# A nanobody against a DUF4314 domain-containing protein

The target was a DUF4314 domain-containing protein from Bacillaceae.

Target sequence: MTLTEAEQPTSHTVVNKKIIENIQRLYKKGLQVELLNINDKSINIPVGTKAEVVGTDDQGRIFVKLPTNRIISLHFGQDQFKLGG

Starting nanobody, numbered sequentially along the chain: QVQLVESGGGLVQPGGSLRLSCVDSRSLSGFYMMNWYRQAPGKERELVAALITKTLTDYADSVKGRFTISRDNAKNTVYLQMRDLKPEDTAVYYCNLESGRGGGDNPWGQGTQVTVSS

Predicted structure:
């Protein structure tokens, strides 16, 4: 899905702000995401876990609620995930 | 040593209001969520409200429209304003700091008892 291409950083300068704006536009509260790879050793979540978007912030973090009701943050360019779950 | 101190609980009639406070003695701010949980007798602890960012919050369906979470960064204090309280809100309420990533758990505090009864 070309919309998920915003998951790749094009960053080095101003691009981070544009990427953040695209993330905020794409990841609306209530949408489902499928978690593919969370690049954090302290998080052990099965590939394919479905989570619901709670919101985003001005740093481009995407907050999602797991099936266990735990809320975690997804970090664009660090984690792999896709809309539509 | 980490000290999360919950306060503001008490005995109220149905329809009443209480405001809970959670003070973090470590003076942390900014890069973490501060969340309220509750545990009724014989039940598992459940997430009630999450203060995710300054403007982003989330609530359990059972409390939406009645509870409001807020923060005073100058005091390192998070509040849970509870209105229109019901008997099913009776529980010990706990707060906890959560990074949104993994890592070690903070110890739970003693909590603050909220009892709603006629």
């Amino acid at each position: 899905m070309t919309l998920t291409e915003a998951e790749q950083p094009t960053s080095h300068t101003v691009v981070n702000k544009k990427i953040i704006e695209n993330i905020q536009r794409l990841y609306k509260k209530g949408l489902q995401v499928e978690l593919l790879n969370i690049n954090d050793k302290s998080i052990n979540i099965p590939v394919g876990t479905k989570a619901e978007v709670v919101g985003t912030d001005d740093q481009g973090r995407i907050f999602v609620k797991l099936p266990t009701n735990r809320i975690i943050s997804l970090h664009f360019g660090q984690d792999q995930f896709k809309l539509g779950g | 040593q980490v000290q999360l101190v919950e306060s503001g609980g008490g005995l109220v009639q149905p329809g009443g209001s209480l405001r809970l406070s959670c003070v973090d003695s470590r003076s942390l701010s900014g890069f973490y969520m501060m969340n309220w949980y509750r545990q009724a007798p014989g039940k598992e602890r459940e997430l009630v409200a999450a203060l995710i960012t300054k403007t982003l919050t989330d609530y359990a369906d059972s409390v939406k429209g009645r509870f409001t979470i807020s923060r005073d960064n100058a005091k390192n204090t998070v509040y849970l304003q509870m209105r229109d309280l019901k008997p099913e809100d009776t529980a010990v309420y706990y707060c906890n700091l959560e990074s949104g990533r993994g890592g070690g758990d903070n110890p739970w505090g003693q909590g603050t008892q909220v009892t709603v009864s006629s």

All structures and outcomes here were predicted by computation, and none was checked by experiment.

## The binder's CDR loops

The first variant combined Leu56→Phe in CDR2 with Gly100→Lys and Arg101→Asn in CDR3, and ranked far worse than the starting design, which remained the baseline. It could not be placed reliably on the target. Arg101 had formed salt bridges with target Asp40 and Asp79, which neutral asparagine cannot do, but any of the swaps could have been responsible.

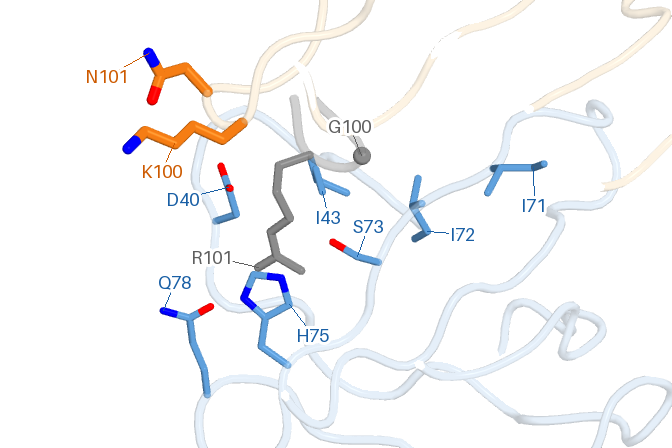
Arg101→Asn and Gly100→Lys overlaid on the earlier pose near target Asp40, Ser73 and His75, with old side chains gray, new ones orange and target residues blue. Each close-up shows one of several predicted models, with close polar atoms joined by dashes; a bond that most other predictions lack is treated as absent in the text.

Phe31→Leu in CDR1, with Gly100→Asn and Gly103→Ala in CDR3, gave weaker predicted binding. Leu31 lost phenylalanine's contact with target Arg61, and Ala103 lost glycine's backbone hydrogen bond to target Ser42. Asn100 added contacts with target Phe63 and Ser73, but the set was dropped.

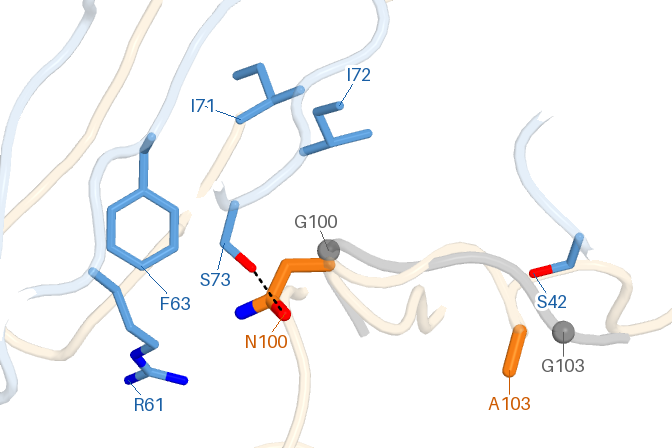
Gly100→Asn and Gly103→Ala near target Ser42, Phe63 and Ser73.

Asp58→Met in CDR2 was predicted to destabilize the complex severely. Aspartate had touched target Val54 and formed a salt bridge with target Lys65. Methionine lay against the same residues, apparently offering too little in exchange for the lost charge pairing.

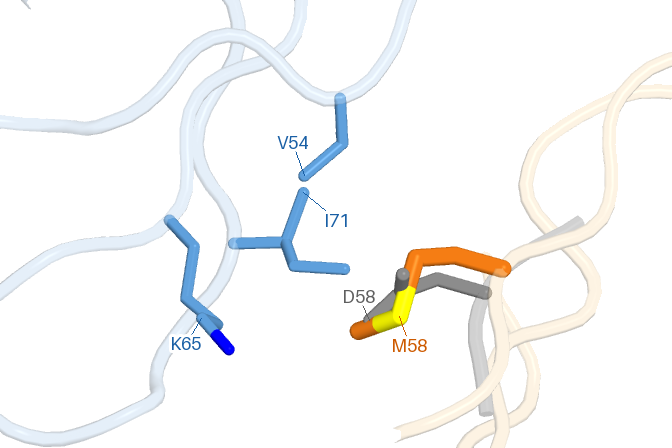
Asp58→Met beside target Val54, Lys65 and Ile71.

Met34→Lys in CDR1 and Glu98→Asp in CDR3 together ranked better and became the baseline. Position 34 made no lasting target contact before or after. Glu98 had made none either, but the shorter Asp98 formed a salt bridge with target Arg70. That was a plausible source of the gain, although the swaps were not separated and some contacts elsewhere disappeared.

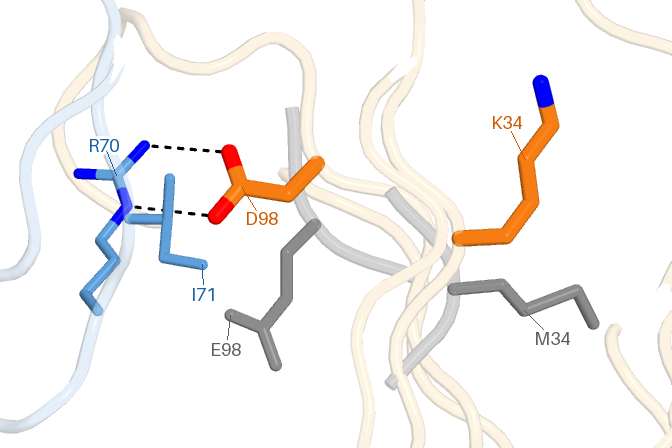
Glu98→Asp and Met34→Lys with target Arg70 and Ile71.

Met33→Ile in CDR1 with Gly102→Ser in CDR3 was predicted to be tolerated, with no clear gain, so the baseline stood. Ile33 kept methionine's contact with target Ile71 but not with Phe63. Gly102's backbone had hydrogen-bonded to target Asp40 and Arg70, whereas Ser102 bonded to Asp40 and Ser42. Gains and losses may have cancelled.

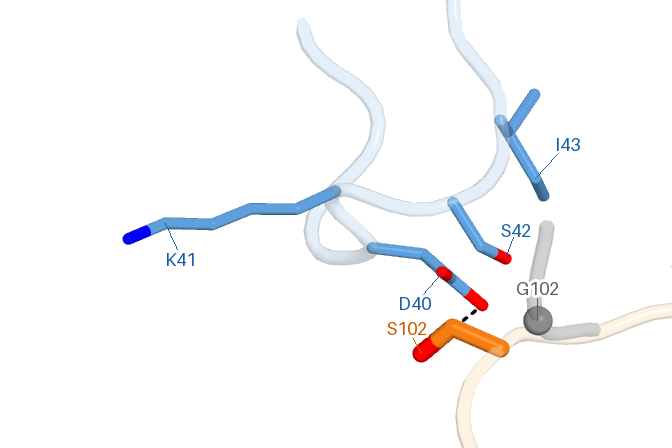
Gly102→Ser beside target Asp40, Ser42 and Ile43.

## CDR3 along the target's Arg70–Ser73 strand

With Gly102→Trp, predicted binding was weaker. Glycine's backbone bonds to target Asp40 and Arg70 vanished, and tryptophan found no stable partner. Its bulky rings may have kept this part of CDR3 from settling against the target.

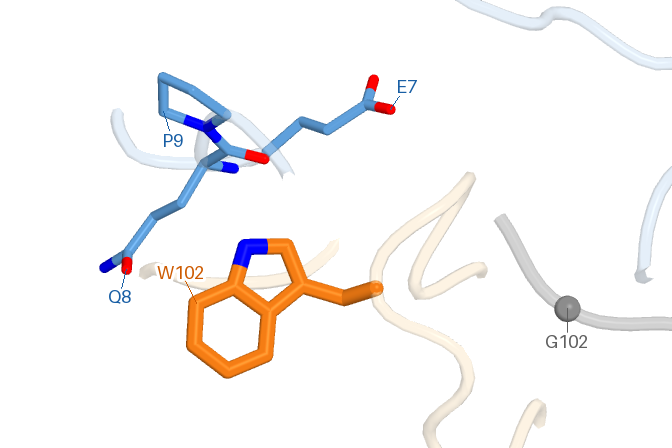
Gly102→Trp, with the old binder overlaid on the new pose and target Glu7, Gln8 and Pro9 drawn.

Gly100→Asn, this time alone, ranked far worse. Asparagine preserved the backbone pairing with target Ser73, added another hydrogen bond to it and touched target Ile72. However, the backbone bonds from binder Arg101 to target Arg70 and from binder Gly102 to target Asp40 were lost. Glycine can adopt backbone angles that other residues resist, so a side chain here may have distorted the loop.

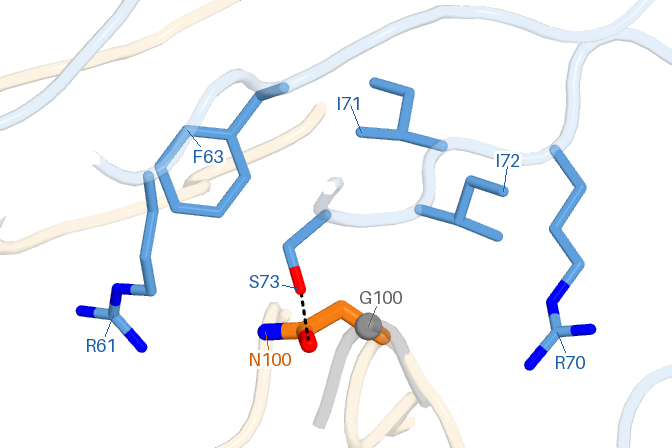
Gly100→Asn beside target Arg70, Ile72 and Ser73.

## CDR2 and CDR3 on the target's strands

Asp58→Tyr was predicted to stabilize the complex and was carried forward. It gave up aspartate's salt bridges, by then with target Lys29 and Lys65, and rested against target Val54, Lys65 and Ile71. Binder framework residues Tyr37 and Arg45 gained hydrogen bonds to target Asn69, while binder Phe31 lost its contacts.

Methionine had also removed the charge, on an earlier baseline, with the opposite result. This suggested that a broad ring reaching Ile71 could repay the loss of a salt bridge where a flexible chain could not.

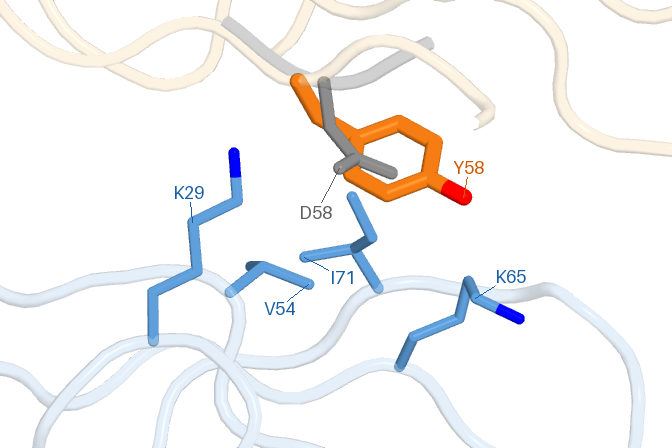
Asp58→Tyr among target Lys29, Val54, Lys65 and Ile71.

Gly100→Arg was predicted to be damaging. Arginine's backbone still bonded to target Ser73, but the backbone-to-backbone pairing was gone. Binder residues 101 and 102 lost the same bonds as with asparagine, again suggesting that the loop depended on glycine.

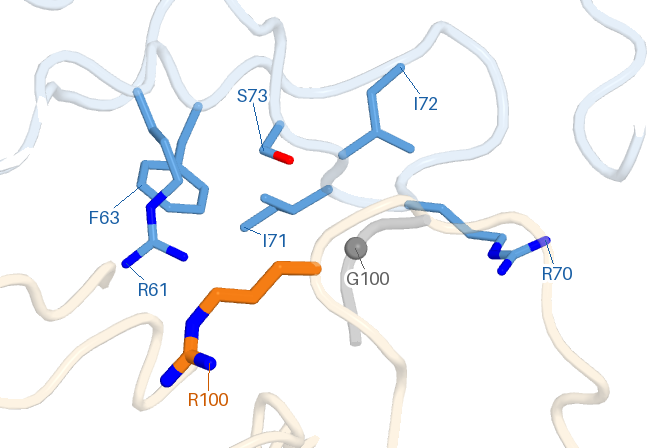
Gly100→Arg near target Phe63, Arg70 and Ser73.

Predicted binding became much weaker with Ala50→Pro in CDR2. Alanine had only grazed target Ile71, and proline made fuller contact, but binder Tyr37 and Arg45 each lost an interaction with target Asn69. Proline restricts the backbone and lacks an amide hydrogen, so it may have disturbed the binder's neighbouring framework.

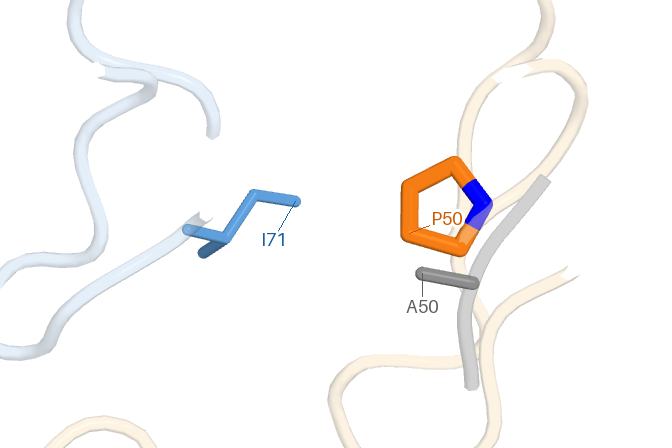
Ala50→Pro beside target Ile71.

Leu56→Phe, now on its own, ranked far worse. Leucine had sat against target Gly55 and Phe63, and phenylalanine kept those neighbours while adding Val54. The contacts did not explain the decline, though the rigid ring may have fitted less comfortably.

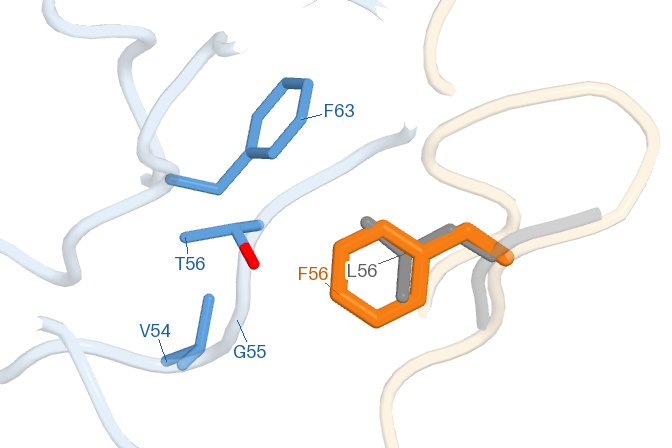
Leu56→Phe near target Val54, Gly55 and Phe63, with the old binder overlaid on the new pose.

## CDR3 and the target's Asp40–Asn44 loop

Tyr32→Thr in CDR1, with Gly102→Ser and Gly103→Asp in CDR3, gave stronger predicted binding and became the baseline. Position 32 had no persistent target contact either way. Ser102 kept the backbone bond to target Arg70 but not to Asp40, and binder Arg101 shed some contacts.

Where Gly103 had only brushed the target, Asp103 paired backbones with Ser42, touched Ile43, hydrogen-bonded to the Asn44 backbone and formed a salt bridge with Arg70. A short acidic side chain suits a site offering both a backbone amide and a positive charge. Asp103 was therefore the likeliest contributor, though it was never tried alone.

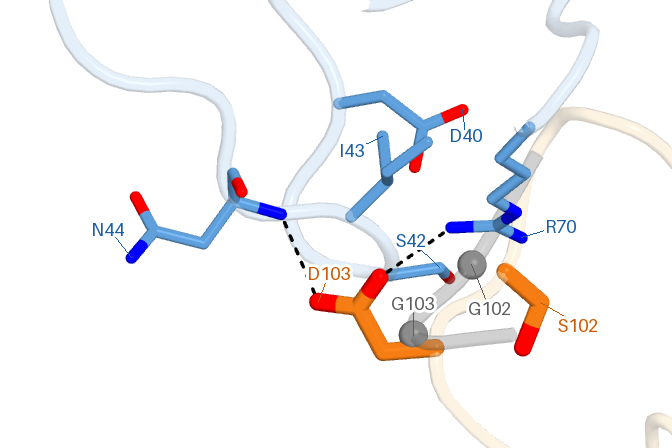
Gly103→Asp and Gly102→Ser with target Ser42, Ile43, Asn44 and Arg70.

Ser102→Gln left predicted binding essentially unchanged, and serine stayed. Both residues bonded to target Arg70 through their backbone, which probably explained why a longer polar side chain made little difference.

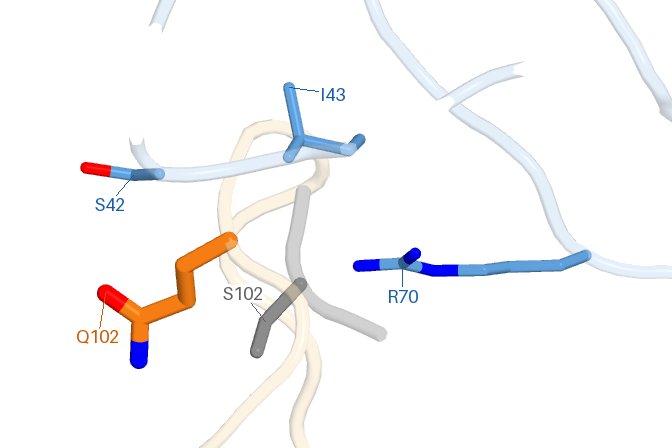
Ser102→Gln near target Ser42, Ile43 and Arg70.

## The hydrophobic patch and the charges around it

Leu56→Ile in CDR2, with Asp98→Trp and Arg101→Ile in CDR3, ranked far worse. No dependable binding pose emerged. Leu56 had covered target Gly55 and Phe63, while Asp98 had paired with target Arg70, and Arg101 with target Asp40 and Asp79. Replacing those charges with hydrophobic groups plausibly hurt, but the individual costs were unknown.

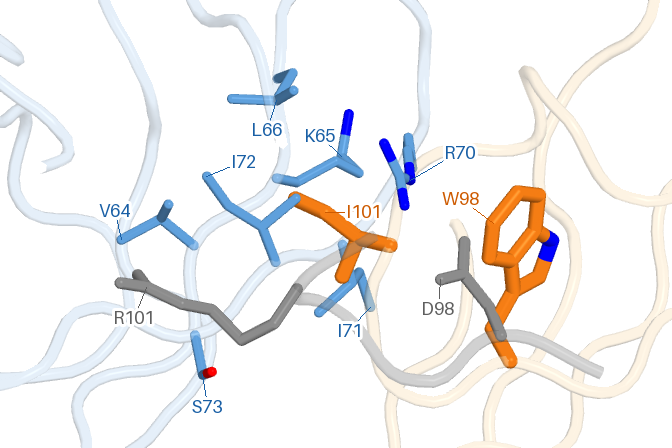
Arg101→Ile and Asp98→Trp overlaid on the earlier pose near target Arg70, Ile71 and Ser73.

Ile52→Thr in CDR2, with Arg101→Gln and Ser102→Lys in CDR3, was predicted to be highly damaging. Its placement was also uncertain. Threonine offered less hydrophobic surface than Ile52 had presented to target Phe63 and Ile71, and glutamine could not reproduce Arg101's salt bridges. Lysine next door, in place of the serine bonded to target Arg70, did not rescue the combination.

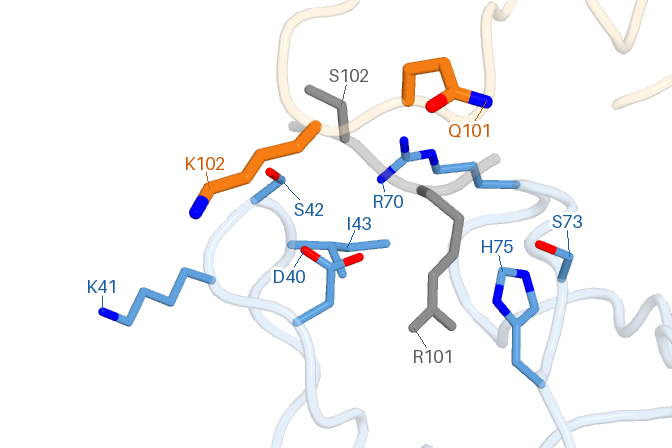
Arg101→Gln and Ser102→Lys overlaid on the earlier pose near target Asp40, Arg70 and His75.

The CDR2 pair Ile52→Arg and Leu56→Phe was predicted to destabilize the complex greatly. Arg52 kept isoleucine's contact with target Phe63, lost Ile71 and brought a positive charge near target Arg61. Phe56 again reached target Val54. Repulsion may have contributed, but Leu56→Phe had already ranked far worse alone.

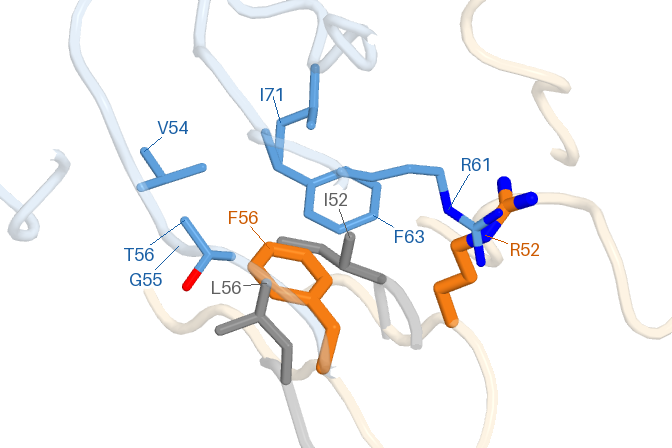
Leu56→Phe and Ile52→Arg with target Val54, Arg61, Phe63 and Ile71.

Met33→Gln in CDR1, with Asp98→Glu and Ser102→Gly in CDR3, made predicted binding much weaker. Gln33 stayed against target Ile71 and added a hydrogen bond to its backbone, and Glu98 retained the salt bridge with target Arg70. Gly102, however, lost serine's bond to Arg70, and binder Asp103 lost its hold on target Ser42, Ile43 and Asn44. The loop seemed to have shifted, though no single swap could be blamed.

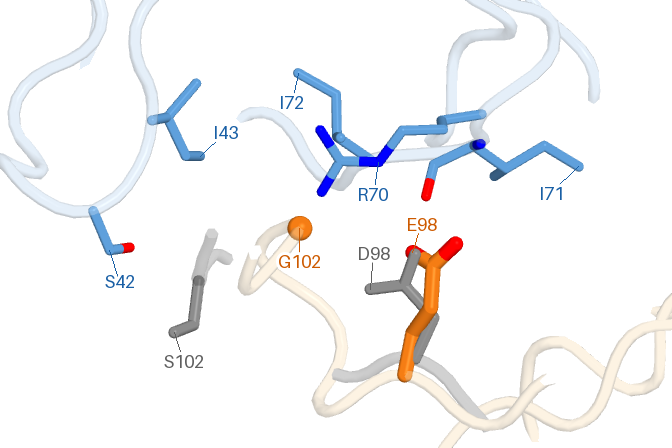
Ser102→Gly and Asp98→Glu near target Ser42, Ile43 and Arg70.

## The whole interface

The best design carried Tyr32→Thr, Met34→Lys, Asp58→Tyr, Glu98→Asp, Gly102→Ser and Gly103→Asp. It ranked far better than the start, and its interface was predicted with confidence.

Final nanobody: QVQLVESGGGLVQPGGSLRLSCVDSRSLSGFTMKNWYRQAPGKERELVAALITKTLTYYADSVKGRFTISRDNAKNTVYLQMRDLKPEDTAVYYCNLDSGRSDGDNPWGQGTQVTVSS

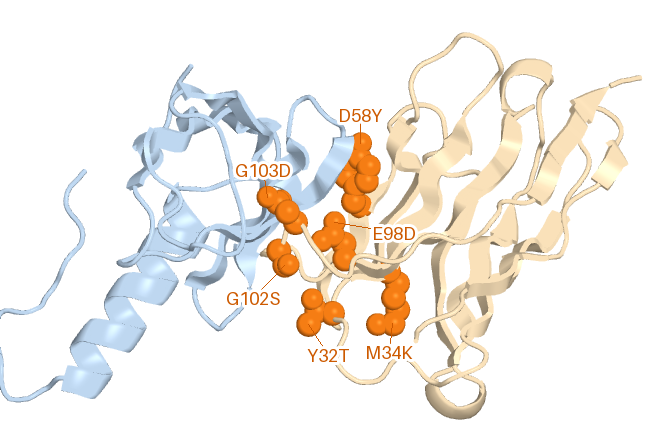
The final complex, with the target pale blue, the binder pale orange and side chains that differ from the start as orange spheres.

The predictions favored hydrophobic cover for the target's Val54, Phe63 and Ile71, supplied by binder Met33, Leu47, Ile52, Leu56 and the aromatic Tyr58. Beside this patch, binder Tyr37 and Arg45 hydrogen-bonded to target Asn69.

In CDR3, they favored short acidic residues at 98 and 103 facing target Arg70, and arginine at 101 facing target Asp40 and Asp79, although these preferences came from combined swaps. Position 100 did best as glycine, paired with the backbone of target Ser73, while 102 accepted serine or glutamine.

The predictions argued against proline at binder position 50, phenylalanine at 56, methionine at 58, asparagine or arginine at 100 and tryptophan at 102. Less certainly, they discouraged a positive charge at 52, near target Arg61. Overall, they favored side chains that complemented the target while preserving the surrounding backbone hydrogen bonds.